Researcher: The target is a putative serine acetyltransferase from Actinomycetes: MSSFFSTLTRDLGARSLPGVLAQAATVRGIATVLLRIEQAIGAKFPPIASVIKQFNHLLTGADIAWQASIGPGLTLFHPTGVVIGPFVTIGDDVQIQQGVTLEGPGFDIAKGEYAPSPVLGDRVRLGAGAKITGPLALGDGVTVGTNSVVTKDVPSHTTVVGVPARPVGSRTTDDDDALGAAER

The starting minibinder is: SSYARSVISILSLQLAGAERAVATQSPDEVEQRYGRYQKALRRLRPSSPEARRLRDELAARIERGRAARRAQ

A model of the two together, with the target as the first chain:
């Protein structure tokens, strides 16, 4: 219970139970609380977790699998249209706008198993409508621009934009912090 | 080959950071964080012997950190 509460306070920017309850009065707060509940019970009560996931989807528009591994500090600015598949892995302090899709290719019939899904590091920022589908690795501090489609792994501290998404900035700044060093 | 290496690289950097911050983390936070890293590694199926060794070394390092924290 203490790790559940500490995760919620980090997600919601609250420091206490009354603060958590105040944030739960918003649609983004509801989406986050229901997500963390379904994740907390998922391994023990999968059918109930799946019902809570469906309820969250109906109420808030966020379609987030309880099987996804999501570190604390998740910010769902606008939960509408967010899709996060069951085998996605997300680090700490990730920020997600509306309409973002994080999902693997689905069941691979030839191999008889689910295909590998996206893995995101810490402090990733996903702009509205960003699509990250398939076996893609996004390093720490990556920023994905609005309506961008990521087709290749993205190194840490890189900003990518477009369809297909490409790094912003010059090759001479490839090792710089992506958040403000890269321009182009 | 690039996906598995990228995942190992991400988790290796995250683990190094977590190890440096261990004094500021509660035992529950350490368990949840390290458990997340292990879940991601368990789903990884690297084809090369080198990537398998790196995965296994990283998994062993994670488990040592979890065990040390449990021993308080």
């Amino acid at each position: 219970m203490s790790s559940f509460f500490s995760t919620l306070t980090r997600d919601l920017g609250a420091r206490s139970l009354p603060g958590v309850l105040a944030q739960a009065a918003t649609v983004r707060g509801i989406a986050t609380v229901l997500l963390r509940i379904e994740q907390a019970i998922g391994a023990k009560f999968p059918p109930i977790a799946s019902v809570i996931k469906q309820f969250n989807h109906l109420l808030t528009g966020a379609d987030i699998a309880w099987q996804a591994s999501i570190g604390p500090g998740l910010t769902l600015f606008h939960p509408t249209g967010v899709v996060i598949g069951p085998f996605v892995t997300i680090g700490d302090d990730v920020q997600i706008q509306q309409g973002v899709t994080l999902e693997g290719p689905g069941f691979d019939i030839a191999k008889g198993e689910y295909a590998p899904s996206p893995v995101l590091g810490d402090r990733v920022r996903l702009g509205a409508g960003a699509k990250i589908t398939g076996p893609l690795a996004l390093g720490d501090g990556v920023t994905v621009g609005t309506n961008s489609v990521v087709t290749k792994d993205v190194p840490s501290h890189t900003t990518v934009v477009g369809v297909p998404a490409r790094p912003v900035g010059s090759r001479t700044t490839d090792d710089d912090d992506a958040l403000g060093a890269a321009e182009r | 080959s690039s996906y598995a290496r990228s995942v190992i690289s991400i988790l290796s950097l995250q683990l190094a950071g977590a190890e440096r911050a261990v004094a500021t983390q509660s035992p529950d936070e350490v368990e949840q964080r390290y458990g997340r890293y292990q879940k991601a590694l368990r789903r990884l199926r690297p084809s090369s012997p080198e990537a398998r060794r790196l995965r296994d070394e990283l998994a062993a390092r994670i488990e040592r950190g979890r065990a040390a924290r449990r021993a308080q």

Modeller: All structures and binding effects here are computed predictions, not experimental measurements.

Researcher: The binder's Arg36 rests against the target's Ser69 and Gly71 and forms a salt bridge with Asp92. Would R36Q strengthen the grip?

Modeller: No, the predicted grip weakens. The variant cannot be placed reliably, so its contacts are unknown, but losing the charge that pairs with Asp92 is a plausible cause. The starting design remains the baseline.

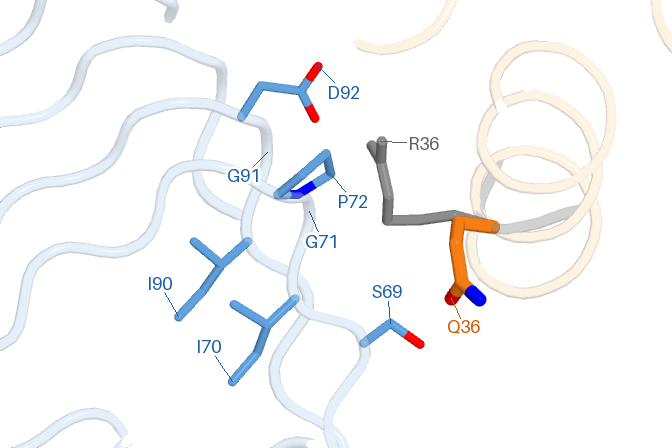
R36Q laid onto the earlier pose, with the old side chain gray, the new one orange, and target residues including Ser69, Gly71 and Asp92 blue. In every panel, a dashed line is a polar contact in that particular model; the text follows the consensus of the predictions, so the two can differ.

Researcher: The binder's Arg43 leans on the target's Phe87. How would R43Q change engagement?

Modeller: It greatly strengthens predicted engagement and joins the baseline. Gln43 meets the target's Pro116 and hydrogen-bonds to its Ser117 backbone, while binder residues Lys39 and Ala40 gain contacts. The shorter, neutral amide probably lets the second helix settle more snugly.

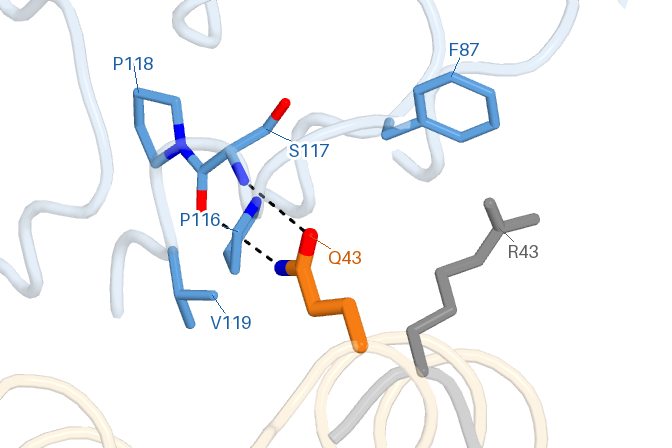
R43Q with target residues Phe87, Pro116 and Ser117.

Researcher: Ser2, in a binder loop, only grazes the target's Asp153. Does S2Y favour binding or disfavour it?

Modeller: It strongly disfavours predicted binding, so Ser2 stays. Tyrosine makes the same marginal contact, which leaves the loss unexplained.

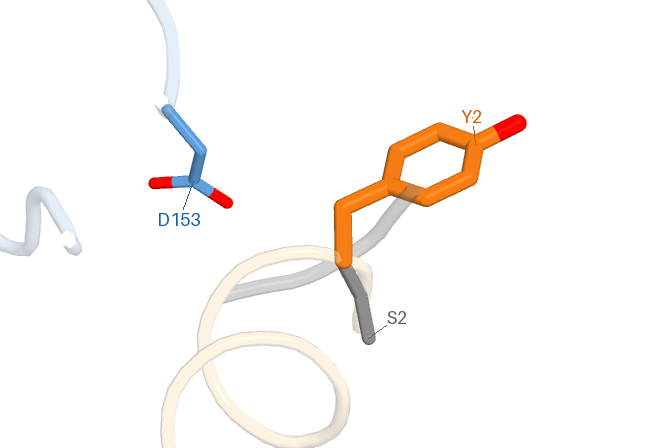
S2Y with the target's Asp153.

Researcher: Ala51, in the binder's third helix, has no consistent target contact. Does A51L send binding up, down, or leave it flat?

Modeller: Up, in the prediction, and the edit is carried forward. Leu51 has no lasting contact either, though the binder's Lys39 gains a hydrogen bond to the target's Pro86 backbone. The benefit may be indirect, through packing within the binder.

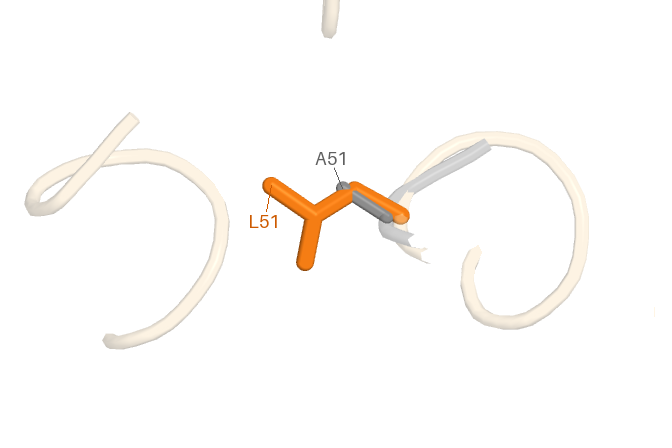
A51L, with no target residue near enough to draw.

Researcher: Glu29, in the binder's second helix, hydrogen-bonds to the target's Ser6. Is binding lower or higher after E29S?

Modeller: Predicted binding is lower, so the baseline stands. Ser29 loses steady contact with the target, and the bond from the binder's Lys39 to the target's Pro86 disappears. Serine is probably too short to reach across.

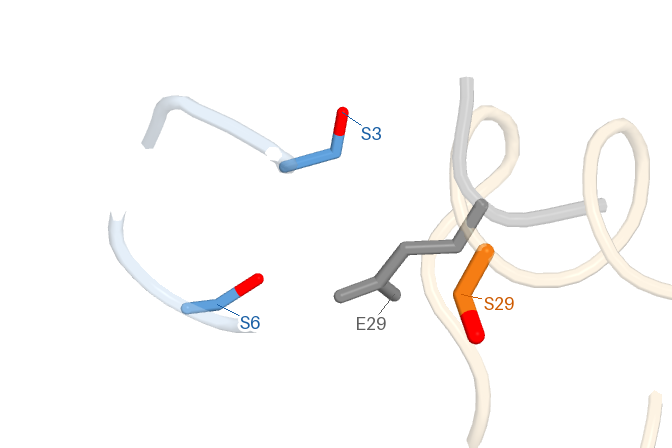
E29S with target residues Ser3 and Ser6.

Researcher: Leu13, in the binder's first helix, makes no sustained target contact. Evaluate the effect of L13P on affinity.

Modeller: Computed affinity increases, and L13P enters the baseline. Pro13 also stays off the target, but the binder's Asp28 now touches target Ser3, and its Arg36 touches target Thr89. Proline usually disrupts helices; here a local distortion might improve the fit, though the contacts do not establish that.

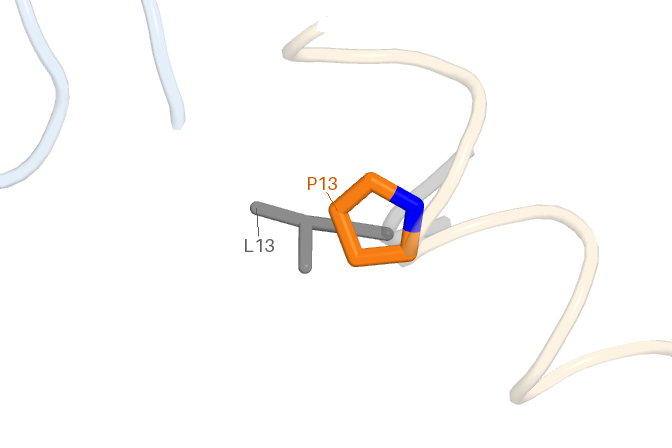
L13P, with no target residue within drawing range.

Researcher: The binder's Ala40 nestles against the target's Thr89 and Val119. Would A40T tighten the grip?

Modeller: No, the modelled grip is weaker, and alanine stays. Threonine keeps both neighbours and adds a hydrogen bond to Thr89, but binder residues Arg36, Lys39 and Gln43 all lose packing. Its larger, branched side chain may wedge the helix away.

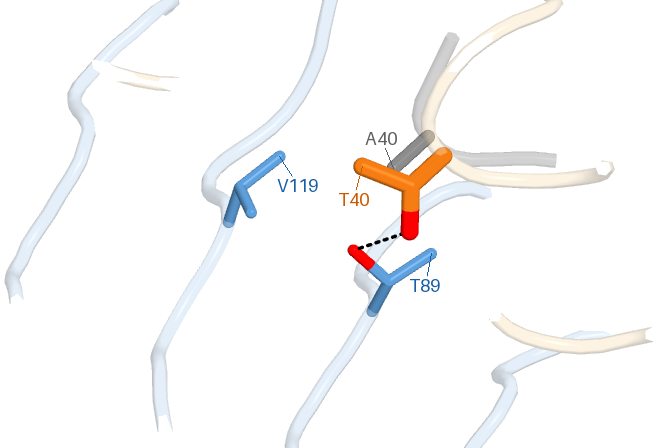
A40T with target residues Thr89 and Val119.

Researcher: Ile10, in the binder's first helix, lies along the target's Ala137, Leu138 and Gly139. How would I10Y change engagement?

Modeller: It sharply weakens predicted engagement, so Ile10 remains. Tyrosine retains those contacts, reaches the target's Val154 and Pro155, and hydrogen-bonds to the Val154 backbone. Despite that reach, the ring may be too bulky to sit comfortably against this loop.

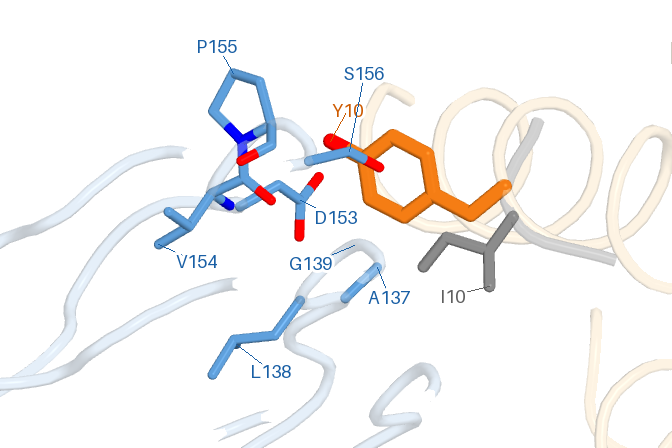
I10Y with target residues Ala137, Leu138, Gly139, Val154 and Pro155.

Researcher: A helical turn along, the binder's Gln14 hydrogen-bonds to the target's Asp140. Does Q14I favour binding or disfavour it?

Modeller: The prediction heavily disfavours it, and the baseline holds. Isoleucine touches Asp140 without a hydrogen bond, while the binder's Arg36 loses its hold on the target's Thr89 and Ile90 backbone. Branching close to the main chain may shift the binder, at a cost that a new salt bridge from its Arg33 to target Asp122 does not repay.

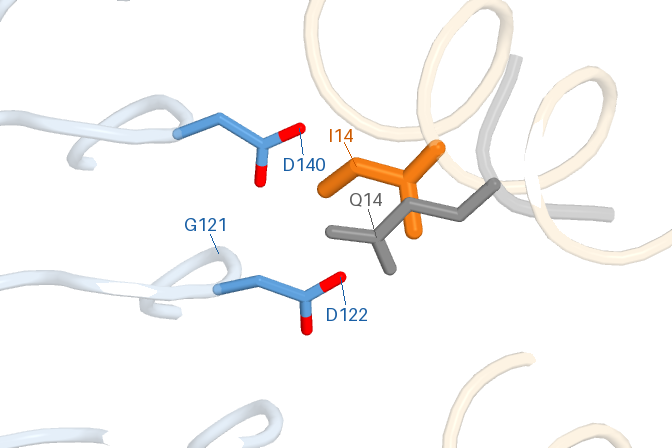
Q14I with target residues Gly121, Asp122 and Asp140.

Researcher: The binder's own Ser6 sits against the target's Asp153 and hydrogen-bonds to it. Up, down, or flat for S6K?

Modeller: Predicted binding goes far down, so serine is kept. Lysine forms a salt bridge with Asp153, but the binder's Lys39 and Gln43 lose packing against the target's Thr89 and Pro116, respectively. The site probably lacks room for a long side chain, even one of complementary charge.

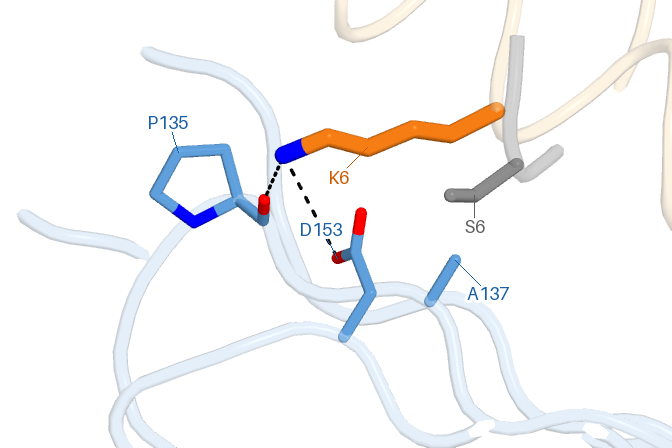
S6K with target residues Pro135, Ala137 and Asp153.

Researcher: In this round's baseline, the binder's Glu29 just brushes the target's Ser3 and Ser6. Is binding lower or higher after E29Q?

Modeller: Neither; it is predicted to be essentially the same, and Glu29 stays. Glutamine hydrogen-bonds to the target's Ser6. Taken with E29S, this suggests that reach matters more here than negative charge.

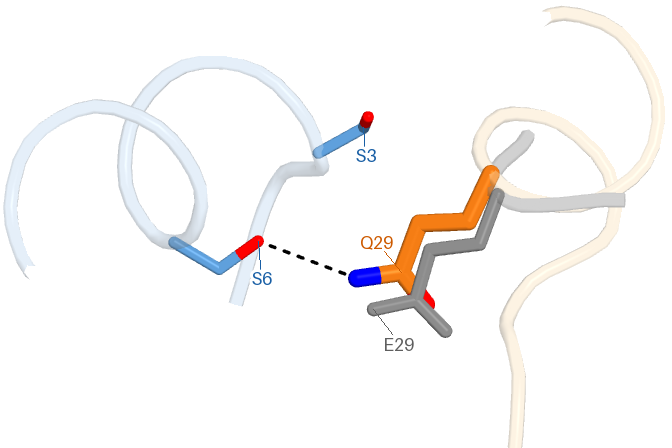
E29Q with target residues Ser3 and Ser6.

Researcher: The binder's Lys39 hydrogen-bonds to the target backbone at Gln67 and Pro86 and lies across Phe87 and Thr89. Evaluate the effect of K39M on affinity.

Modeller: There is no discernible effect on computed affinity, so the baseline is unchanged. Methionine gives up the hydrogen bonds but contacts the target's Ser69, Phe87 and Thr89. Its packing, and the lower cost of burying an uncharged group, may compensate.

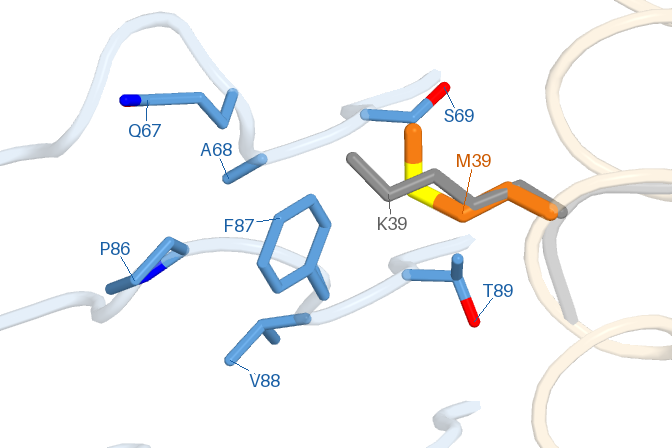
K39M with target residues Gln67, Ser69, Pro86, Phe87 and Thr89.

Researcher: Back to the binder's Ile10, against target residues Ala137 to Gly139. Would I10W strengthen the grip?

Modeller: No, the expected grip is much weaker, and the edit is dropped. Tryptophan leaves that patch for the target's Val119 and Gly121 and hydrogen-bonds to Asp140, while the binder's Arg36 loses contacts with target Thr89 and Ile90. As with tyrosine, a large ring seems a poor fit.

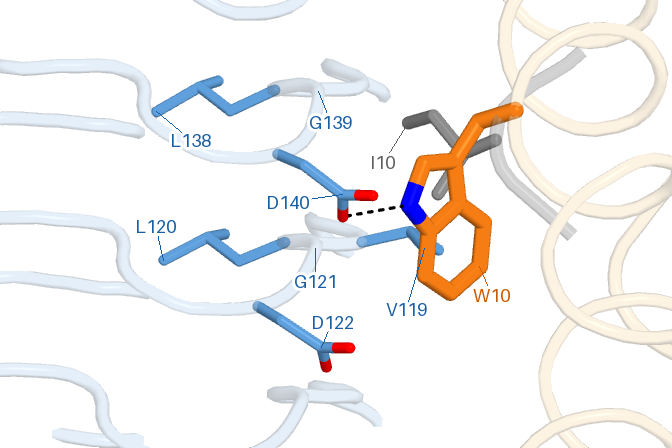
I10W with target residues Val119, Gly121, Gly139 and Asp140.

Researcher: The binder's Gln14 still hydrogen-bonds to the target's Asp140. How would Q14T change engagement?

Modeller: It greatly weakens modelled engagement, so glutamine remains. Threonine also bonds to Asp140, so that bond alone is not enough. Contacts rearrange along the binder's second helix, with Asp28 leaving target Ser3 and Arg36 leaving target Thr89. Threonine branches like isoleucine, suggesting that glutamine's length and shape matter.

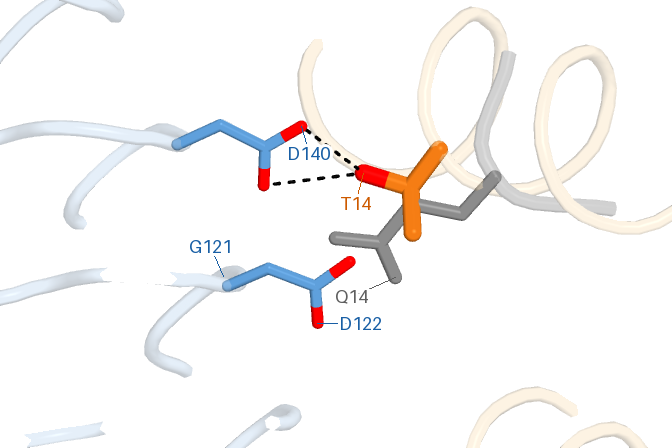
Q14T with target residues Gly121, Asp122 and Asp140.

Researcher: Val7, in the binder's first helix, presses against the target's Val119. Does V7Y favour binding or disfavour it?

Modeller: It strongly disfavours predicted binding, and Val7 stays. No dependable arrangement of the complex emerges, so crowding of a close hydrophobic contact is only a possible explanation.

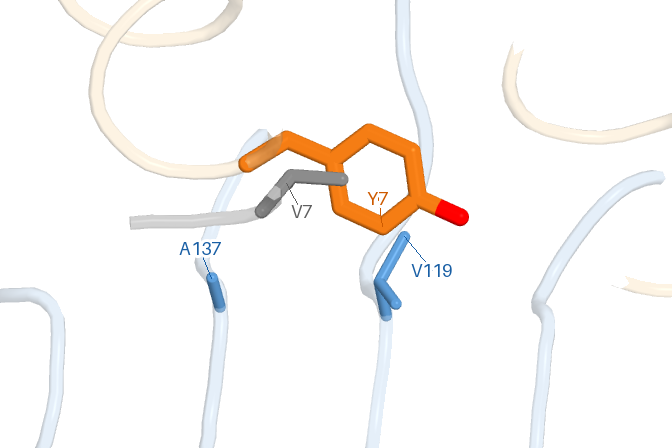
V7Y with target residues Val119 and Ala137.

Researcher: Which design comes out best overall?

Modeller: R43Q/A51L/L13P, predicted to bind far better than the start, with a confidently modelled interface: SSYARSVISILSPQLAGAERAVATQSPDEVEQRYGRYQKALRQLRPSSPELRRLRDELAARIERGRAARRAQ

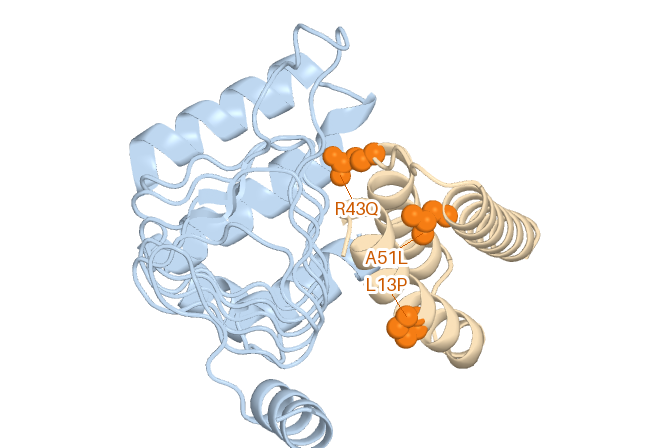
The whole final complex, with the target pale blue, the binder pale orange, and side chains that differ from the start as orange spheres.

Researcher: What does this target want from a binder?

Modeller: The predictions favour two helices fitted closely against a surface made mostly of loops. On the binder's first helix, they favour small, polar Ser6 facing Asp153, compact hydrophobic Val7 and Ile10 facing Val119 and the Ala137 loop, and long, polar Gln14 reaching Asp140. The binder's Tyr3 also covers the target's Pro116, Val119, Pro135 and Leu136, though no round tests it.

On the second helix, they favour positive Arg36 for the target's Asp92, tiny Ala40 for its Thr89 and Val119, and neutral Gln43 for its backbone at Phe87 and Ser117. Binder position 29 accepts glutamate or glutamine, and position 39 lysine or methionine. The binder's Pro13 and Leu51 appear to help indirectly.

The predictions argue against aromatic bulk at binder positions 2, 7 and 10, lysine at 6, branching near the backbone at 14 and 40, shortening 29, and neutralising 36. An extra hydrogen bond or salt bridge seems worth little here if it unsettles the fit elsewhere.